# Editing a minibinder against a DUF4430 domain

A tryptophan sits on one strand of this target, a DUF4430 domain-containing protein from a Pseudomonadota bacterium. Around its broad ring lie methionines, tyrosines and the small side chains of neighboring strands, bordered by loops. The starting design, a helical minibinder of 65 residues, was modelled across this surface.

All structures and binding changes here were computed, with each variant judged on its predicted interface and none measured.

Target sequence: MPKFTHLTLAVLSTLGLSLSLTLPASAATLKIEDPCGGKPWLNVVVPHDEGLSAGAVTVSELEKNKIAFEGSEYGIVSIKNTVTSTEAMEILGPNEMRAYGWCYSFNGVEPNVYASDIQVDTPNDAIVWYFGFAHYKNGEWISMCEPTRLNKPAYICSK

Starting binder: MEDVELTDEEVQEILDKLKEFFDKYGGGKGTLLVPILEYLYEKADLSDDQKEEVMKLYRKIKKDQ

Each trial applied a few edits to the working design, the best binder up to that point. Edits always refer to binder positions.

## Trial 1

In the variant with E2Q, L18E, G28Y and L32F, the predicted bond with the target was far weaker than in the starting design. Glu18 only grazed the target's Trp141, which Leu18 had rested against. Tyr28 touched the target's Asn112 to Tyr114 loop but lacked the glycine's backbone-to-backbone hydrogen bonds. Phe32 reached more of the target than Leu32 had around Gly101, Cys103, Ala134 and Cys145, a reminder that extra contact need not mean a better design.

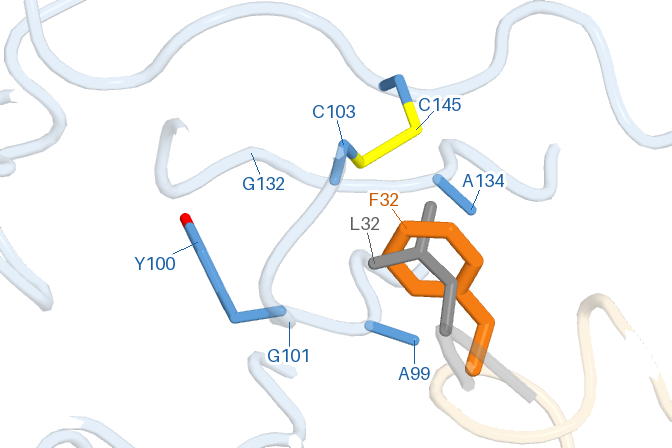
L32F beside the target's Gly101, Cys103, Ala134 and Cys145, with the old side chain gray, the new one orange and target residues blue. Here and below, any dashes link polar atoms that lie close in one sampled model; the description keeps to bonds found in a majority of the models.

## Trial 2

My read on V4F with K29V: probably a loss in predicted affinity. Phe4, in the binder's opening loop, extended from the target's Ile91 to Pro94 and Asn95. But Lys29 had hydrogen-bonded to the target's Asn112 and Glu110 backbone while lying along Met144 and Cys145. Short, nonpolar valine kept only Met144, which may have outweighed anything the ring added.

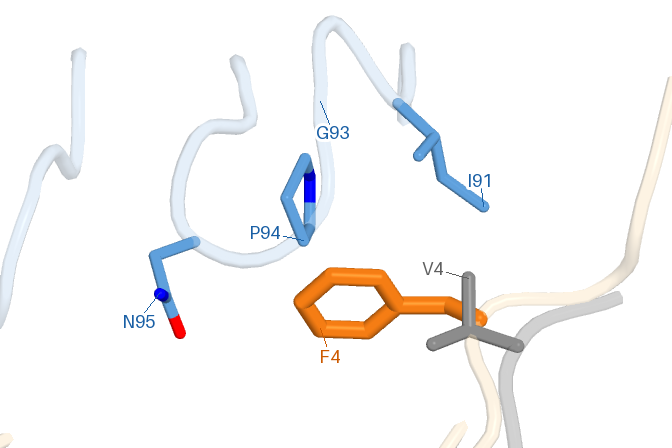
V4F near the target's Ile91, Gly93, Pro94 and Asn95.

## Trial 3

Where E13D, K17S, Y39M and K63Q were made, the binder's predicted affinity slipped. Ser17 gave up the lysine's hydrogen bond to the backbone of the target's Gly139, and neutral Gln63 lost a salt bridge to the target's Asp117. Met39 kept the tyrosine's partners and position 13 stayed marginal, so the missing lysines were the likelier causes.

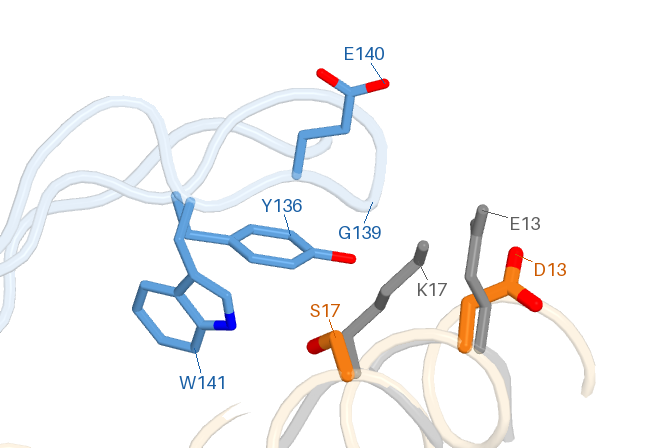
K17S and E13D by the target's Tyr136, Gly139, Glu140 and Trp141.

## Trial 4

When the binder underwent E13F, L32V, Y39S and Q65L, its complex was predicted to form much less readily. The whole pose shifted. Val32 held no steady contact, and Ser39 touched the target's Ser85 in place of Thr86 and Met89. Phe13 found the target's Pro94 and Met97, and Leu65 its Tyr74 and Tyr114, but shrinking two side chains on the second helix may have unseated the binder.

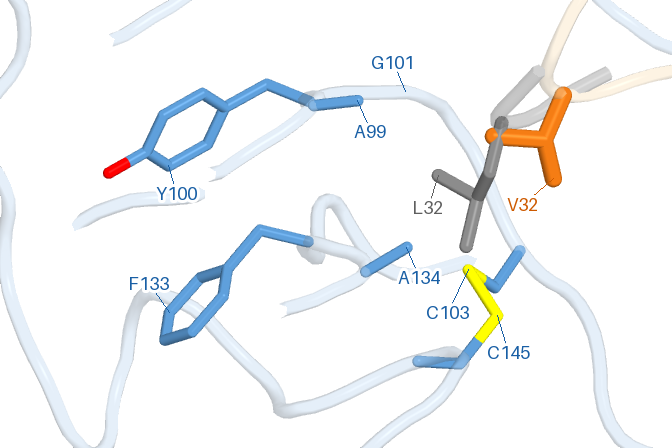
L32V facing the target's Gly101, Cys103, Ala134 and Cys145.

## Trial 5

In the E10K, I14R, Y25L and K29R variant, the modelled bond was far weaker than in the working design. The binder could not be placed reliably, so its new contacts were unknown. Ile14 had lain against the target's Met97 and Tyr136, where arginine's charge seems a poor fit. The edits also replaced both Tyr25 and Lys29, which had flanked the target's Met144.

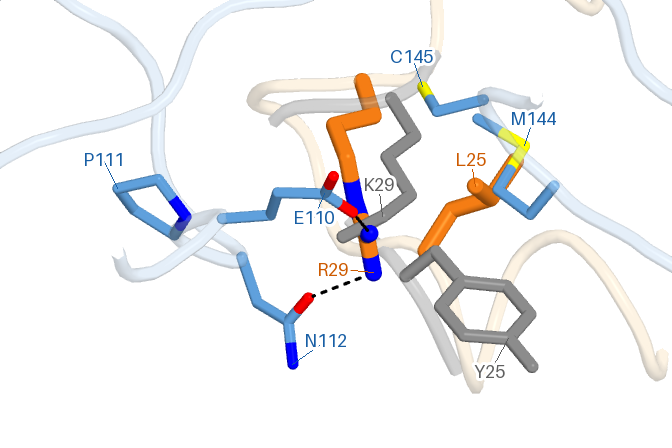
K29R and Y25L near the target's Glu110, Asn112, Met144 and Cys145.

## Trial 6

As for F22Y with Q65F, my read was a probable gain in predicted affinity. Gln65, the binder's last residue, had hydrogen-bonded to the target's Ser72. Phe65 still did so through its backbone and added a ring against the target's Tyr74, Gly75 and Tyr114. Position 22 only brushed that same Tyr114 before and after, so the new aromatic contact looked the likelier source. Both edits entered the working design.

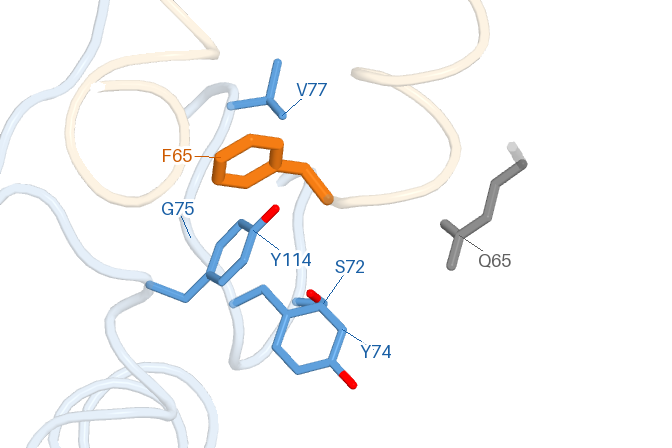
Q65F among the target's Ser72, Tyr74, Gly75 and Tyr114, with the old binder laid onto the new pose.

## Trial 7

With M1N, L6Y, V34I and I36V, predicted affinity climbed. Met1 had no steady partner by then, whereas Asn1 hydrogen-bonded to the backbone of the target's Met89 and Ile91. The binder's Glu2 also paired backbones with Ile91, plausibly fastening the opening loop to that strand.

Tyr6 met the target's Pro94 in place of Asn95, and the longer Ile34 reached its Val77. Val36 kept only the target's Met89, letting go of Met97, Ala99 and Trp141. All four edits were carried forward, though their separate effects were unknown.

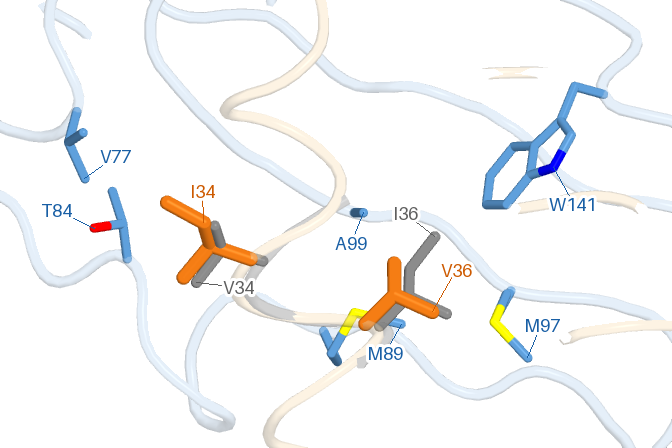
I36V and V34I with the target's Val77, Met89, Met97, Ala99 and Trp141.

## Trial 8

Given L18F and F21M, the complex was predicted to form about as readily as before. Phe18 made only glancing contact with the target's Trp141. Met21, flexible but still hydrophobic, kept the target's Trp141 and Met144 while losing Ala134. The binder's Leu33 settled against Trp141 and Met144 too, perhaps compensating. Neither edit was kept.

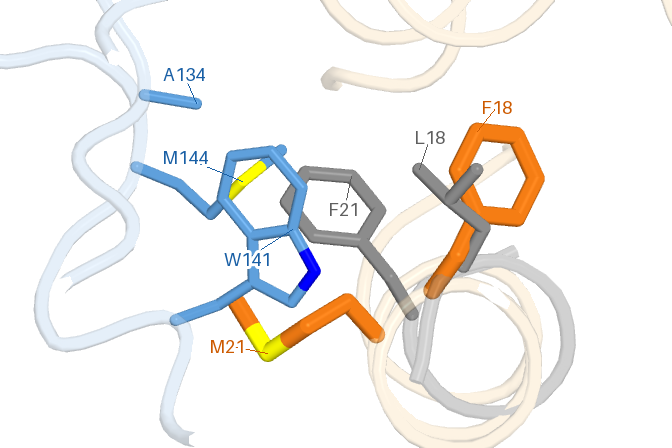
F21M and L18F around the target's Ala134, Trp141 and Met144.

## Trial 9

In the V4A and F65K variant, the computed bond was weaker than in the working design. Both ends of the binder loosened. Ala4 no longer reached the target's Ile91, Gly93 and Pro94, and Asn1 lost its hydrogen bonds to the nearby strand. Lys65 found no steady partner where phenylalanine had lain against the target's tyrosines. Either loss could have explained the result.

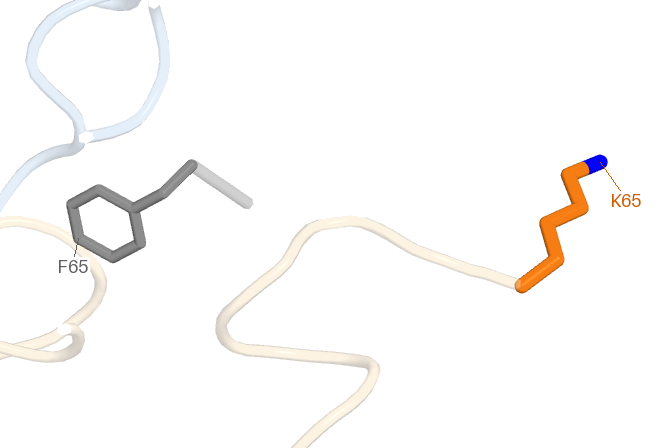
F65K, with the old binder laid onto the new pose and no target residue close enough to draw.

## Trial 10

Here was my read on E10L, K17M, F21H and Y25E: probably a large loss in predicted affinity. Met17 could not keep the lysine's salt bridge to the target's Glu140. His21 retained the target's Met144 but lost Ala134 and Trp141, and Glu25 left Met144, hydrogen-bonding to Asn112. Leu10 stayed peripheral. Polar replacements for the two rings probably suited this greasy patch poorly.

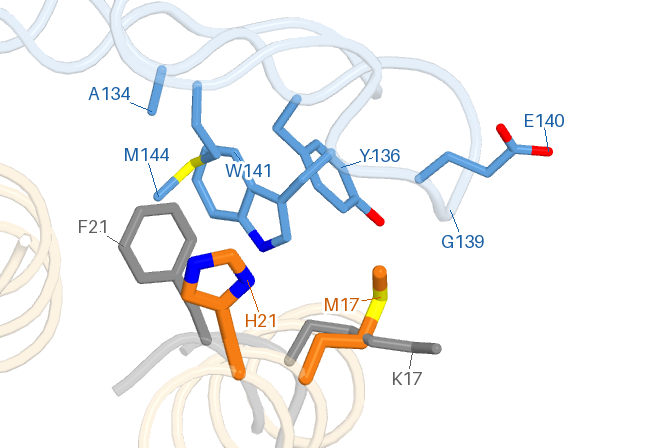
K17M and F21H near the target's Tyr136, Glu140, Trp141 and Met144.

## Trial 11

Where K17H, Y22A, L32K and Y39Q were made, predicted affinity fell steeply. No dependable pose emerged. Leu32 had occupied a largely nonpolar spot by the target's Tyr100, Gly101 and Cys103, where a lysine's charge would likely be costly to bury. The variant also removed Lys17's charge and the Tyr39 ring from the target's Met89 and Ile91, so no single edit could be blamed.

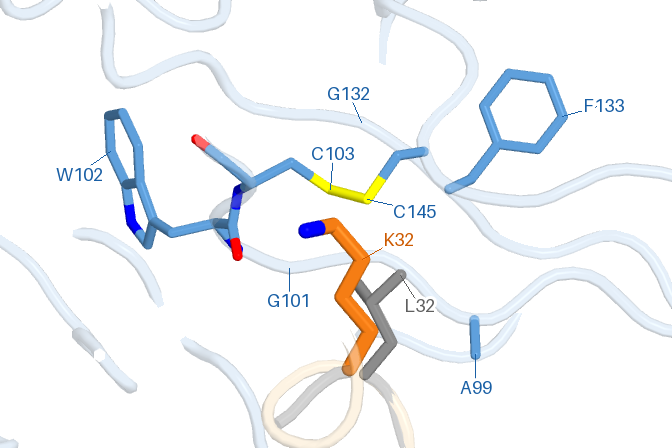
L32K by the target's Gly101, Cys103, Phe133 and Cys145, with the variant laid onto the earlier design's pose.

## Trial 12

After N1T, L32E, E38Q and D64G, the complex was expected to form far less readily. Glu32 hydrogen-bonded to the backbone of the target's Cys145, but that probably did not repay placing an acid among Phe133, Ala134 and their neighbors. Thr1 lost asparagine's hydrogen bonds to the target strand, and Gly64 only skimmed the target's Tyr114. Position 38 stayed marginal.

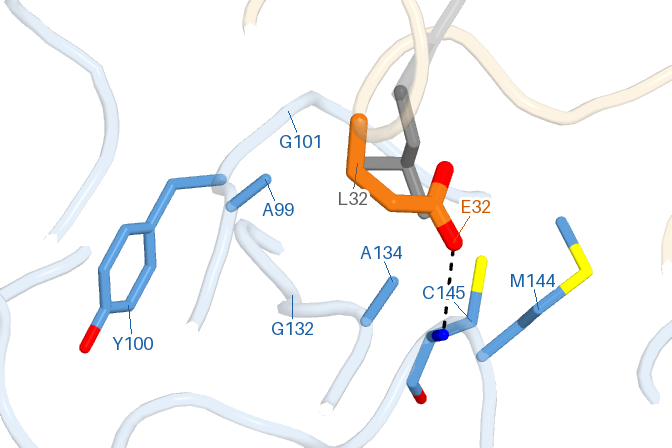
L32E amid the target's Tyr100, Gly101, Ala134 and Cys145.

## Trial 13

In the variant carrying Y6M and K62Y, the predicted bond was weaker than in the working design. Met6 still touched the target's Pro94, though the binder's Glu2 lost its backbone pairing with Ile91. Tyr62 gave up the lysine's salt bridge to the target's Glu70 for a faint touch on Val77. Either lost polar link may have mattered.

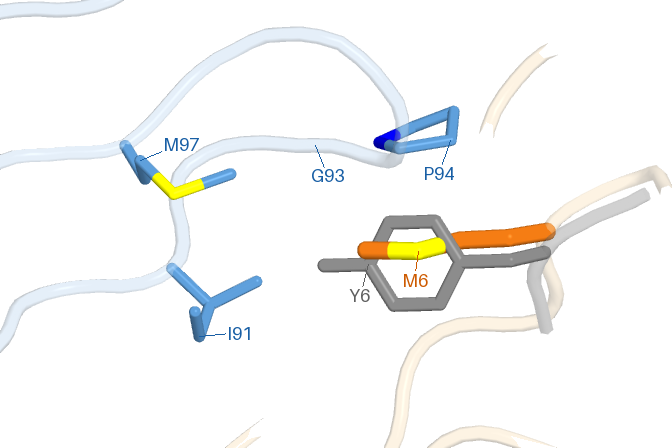
Y6M beside the target's Ile91, Gly93, Pro94 and Met97.

## Trial 14

My read on L18S with D64P: probably a gain in predicted affinity. Ser18 replaced leucine's nonpolar contact with a hydrogen bond to the target's Trp141. Pro64 touched the target's Tyr74 as well as Tyr114, the aspartate's partner. Proline often sits well against aromatic rings and may have stiffened the tail. At the other end, Asn1 gained a hydrogen bond to the target's Tyr155. Both edits joined the working design, their shares unresolved.

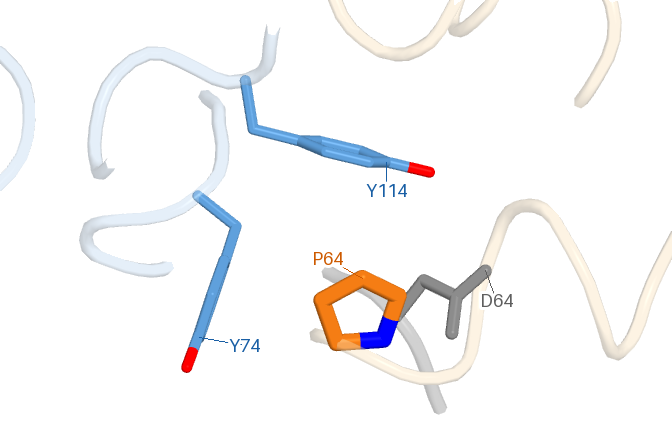
D64P against the target's Tyr74 and Tyr114.

## Trial 15

With E2D, F21M, Y25I and L32V, computed affinity slipped. Val32 kept the target's Gly101 and Ala134 but fell short of Cys103, Phe133 and Cys145. Asp2 lost steady contact, including the backbone pairing with the target's Ile91. Ile25 still met the target's Met144, and F21M had been tolerated in trial 8, so suspicion fell mainly on positions 2 and 32.

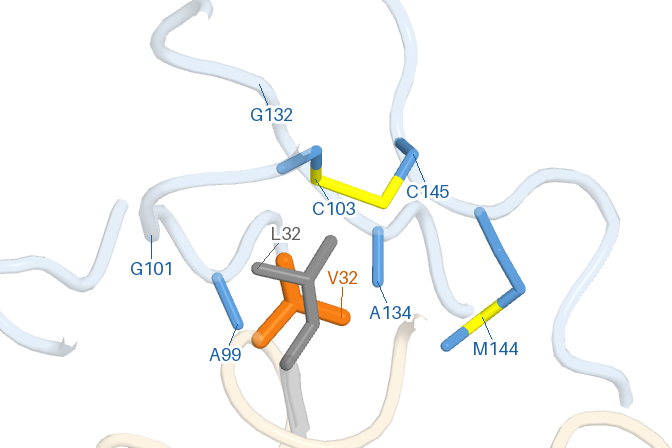
L32V opposite the target's Gly101, Cys103, Ala134 and Cys145.

## Trial 16

When the binder took E38I and Y39S, its complex was predicted to form less readily. Isoleucine could not repeat Glu38's hydrogen bond to the target's Ser85. Ser39 touched only Met89, where tyrosine had spanned the target's Thr86, Met89 and Ile91. The pair put a greasy side chain by polar residues and a small polar one on a mostly greasy surface, likely a poor exchange.

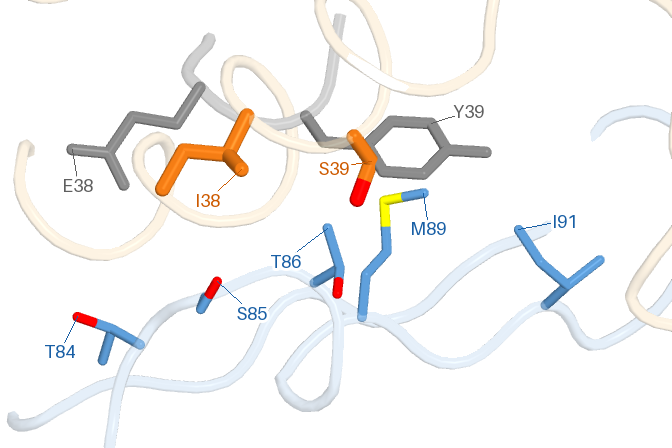
Y39S and E38I along the target's Ser85, Thr86, Met89 and Ile91.

## Trial 17

In the E38S and I61V variant, the modelled bond was about as strong as in the working design. Ser38 swapped glutamate's hydrogen bond to the target's Ser85 for bonds to Thr86, suggesting that this edge can accept an uncharged hydrogen-bonding partner. Val61 lost a backbone hydrogen bond to the target's Tyr114, with no evident net cost. The edits were left behind.

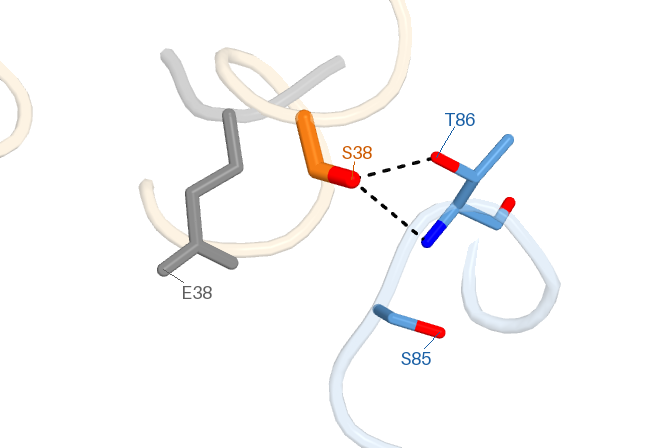
E38S next to the target's Ser85 and Thr86.

## Trial 18

For E10D, V36D, E38D and F65I, my read was a probable large loss in predicted affinity. The binder had no trustworthy placement. Val36 had rested against the target's Met89 and Trp141, an unwelcoming setting for aspartate, and two aspartates may also have weakened the second helix. Ile65 removed the ring beside the target's tyrosines. Without a pose, these remained guesses.

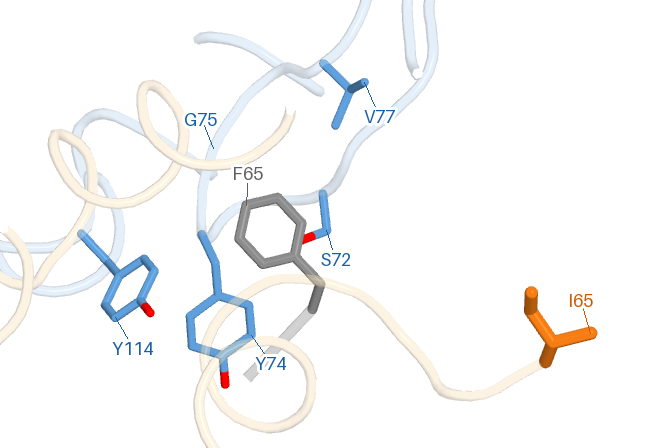
F65I near the target's Tyr74, Gly75, Val77 and Tyr114, with the variant laid onto the earlier design's pose.

## Trial 19

Where E13T and E42K were made, predicted affinity was essentially preserved. Thr13 eased away from the target's Gly139. Lys42 kept glutamate's contact with the target's Thr86 and added a hydrogen bond to Ser85. Removing one charge and reversing another made little net difference, probably because both sat at the rim. Neither edit was adopted.

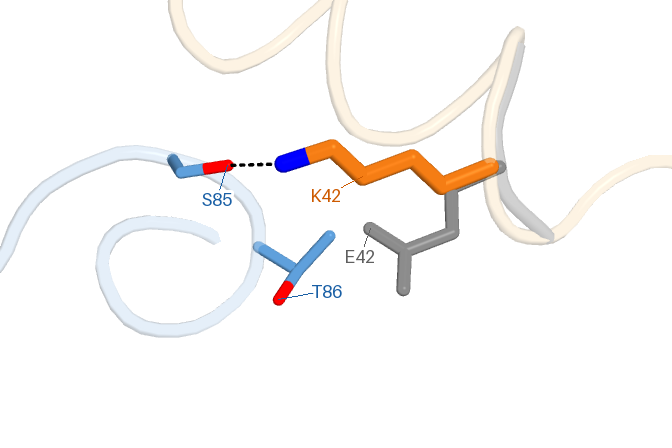
E42K beside the target's Ser85 and Thr86.

## The final design

The best design overall came from trial 14 and carried M1N, L6Y, L18S, F22Y, V34I, I36V, D64P and Q65F. It was predicted to bind far better than the start, with a confidently modelled interface.

Final binder: NEDVEYTDEEVQEILDKSKEFYDKYGGGKGTLLIPVLEYLYEKADLSDDQKEEVMKLYRKIKKPF

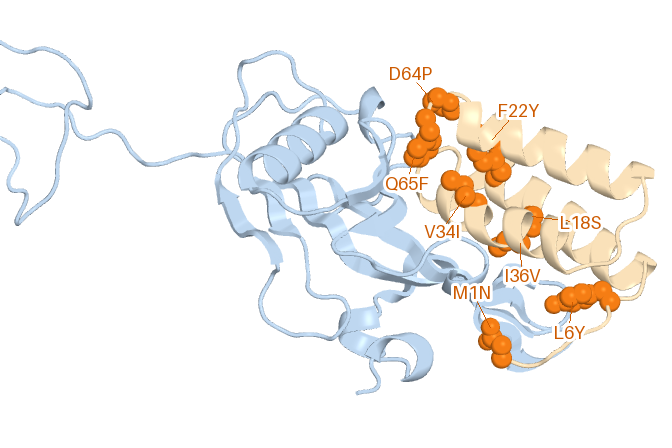
The whole final complex, with the target pale blue, the binder pale orange and side chains that differ from the start as orange spheres.

## What this target wants

Edits always came in groups, so these preferences are inferences. At the center, the predictions favored Leu32 against the target's Gly101, Cys103, Phe133, Ala134 and Cys145. Every variant with a larger, smaller or charged residue there fared worse. They also favored hydrophobic side chains at binder positions 21, 33 and 36 around the target's Trp141, with serine at 18 offering it a hydrogen bond, and tyrosines at 25 and 39 covering the target's Met144 and Met89.

Around that core, the predictions favored Lys17 and Lys29 near the target's Glu140 and Glu110, Gly28 against its loop backbone, and a hydrogen-bonding side chain at 38. Both binder ends appeared useful: Asn1, Glu2 and Val4 along the target's Ile91 strand, and Pro64 and Phe65 against its Tyr74 and Tyr114.

The changes to avoid, by these predictions, were charges at the greasy binder positions 14, 32 and 36, smaller side chains at 32 and 39, and edits that freed either end. Rim positions 13 and 42 seemed to leave room for choice.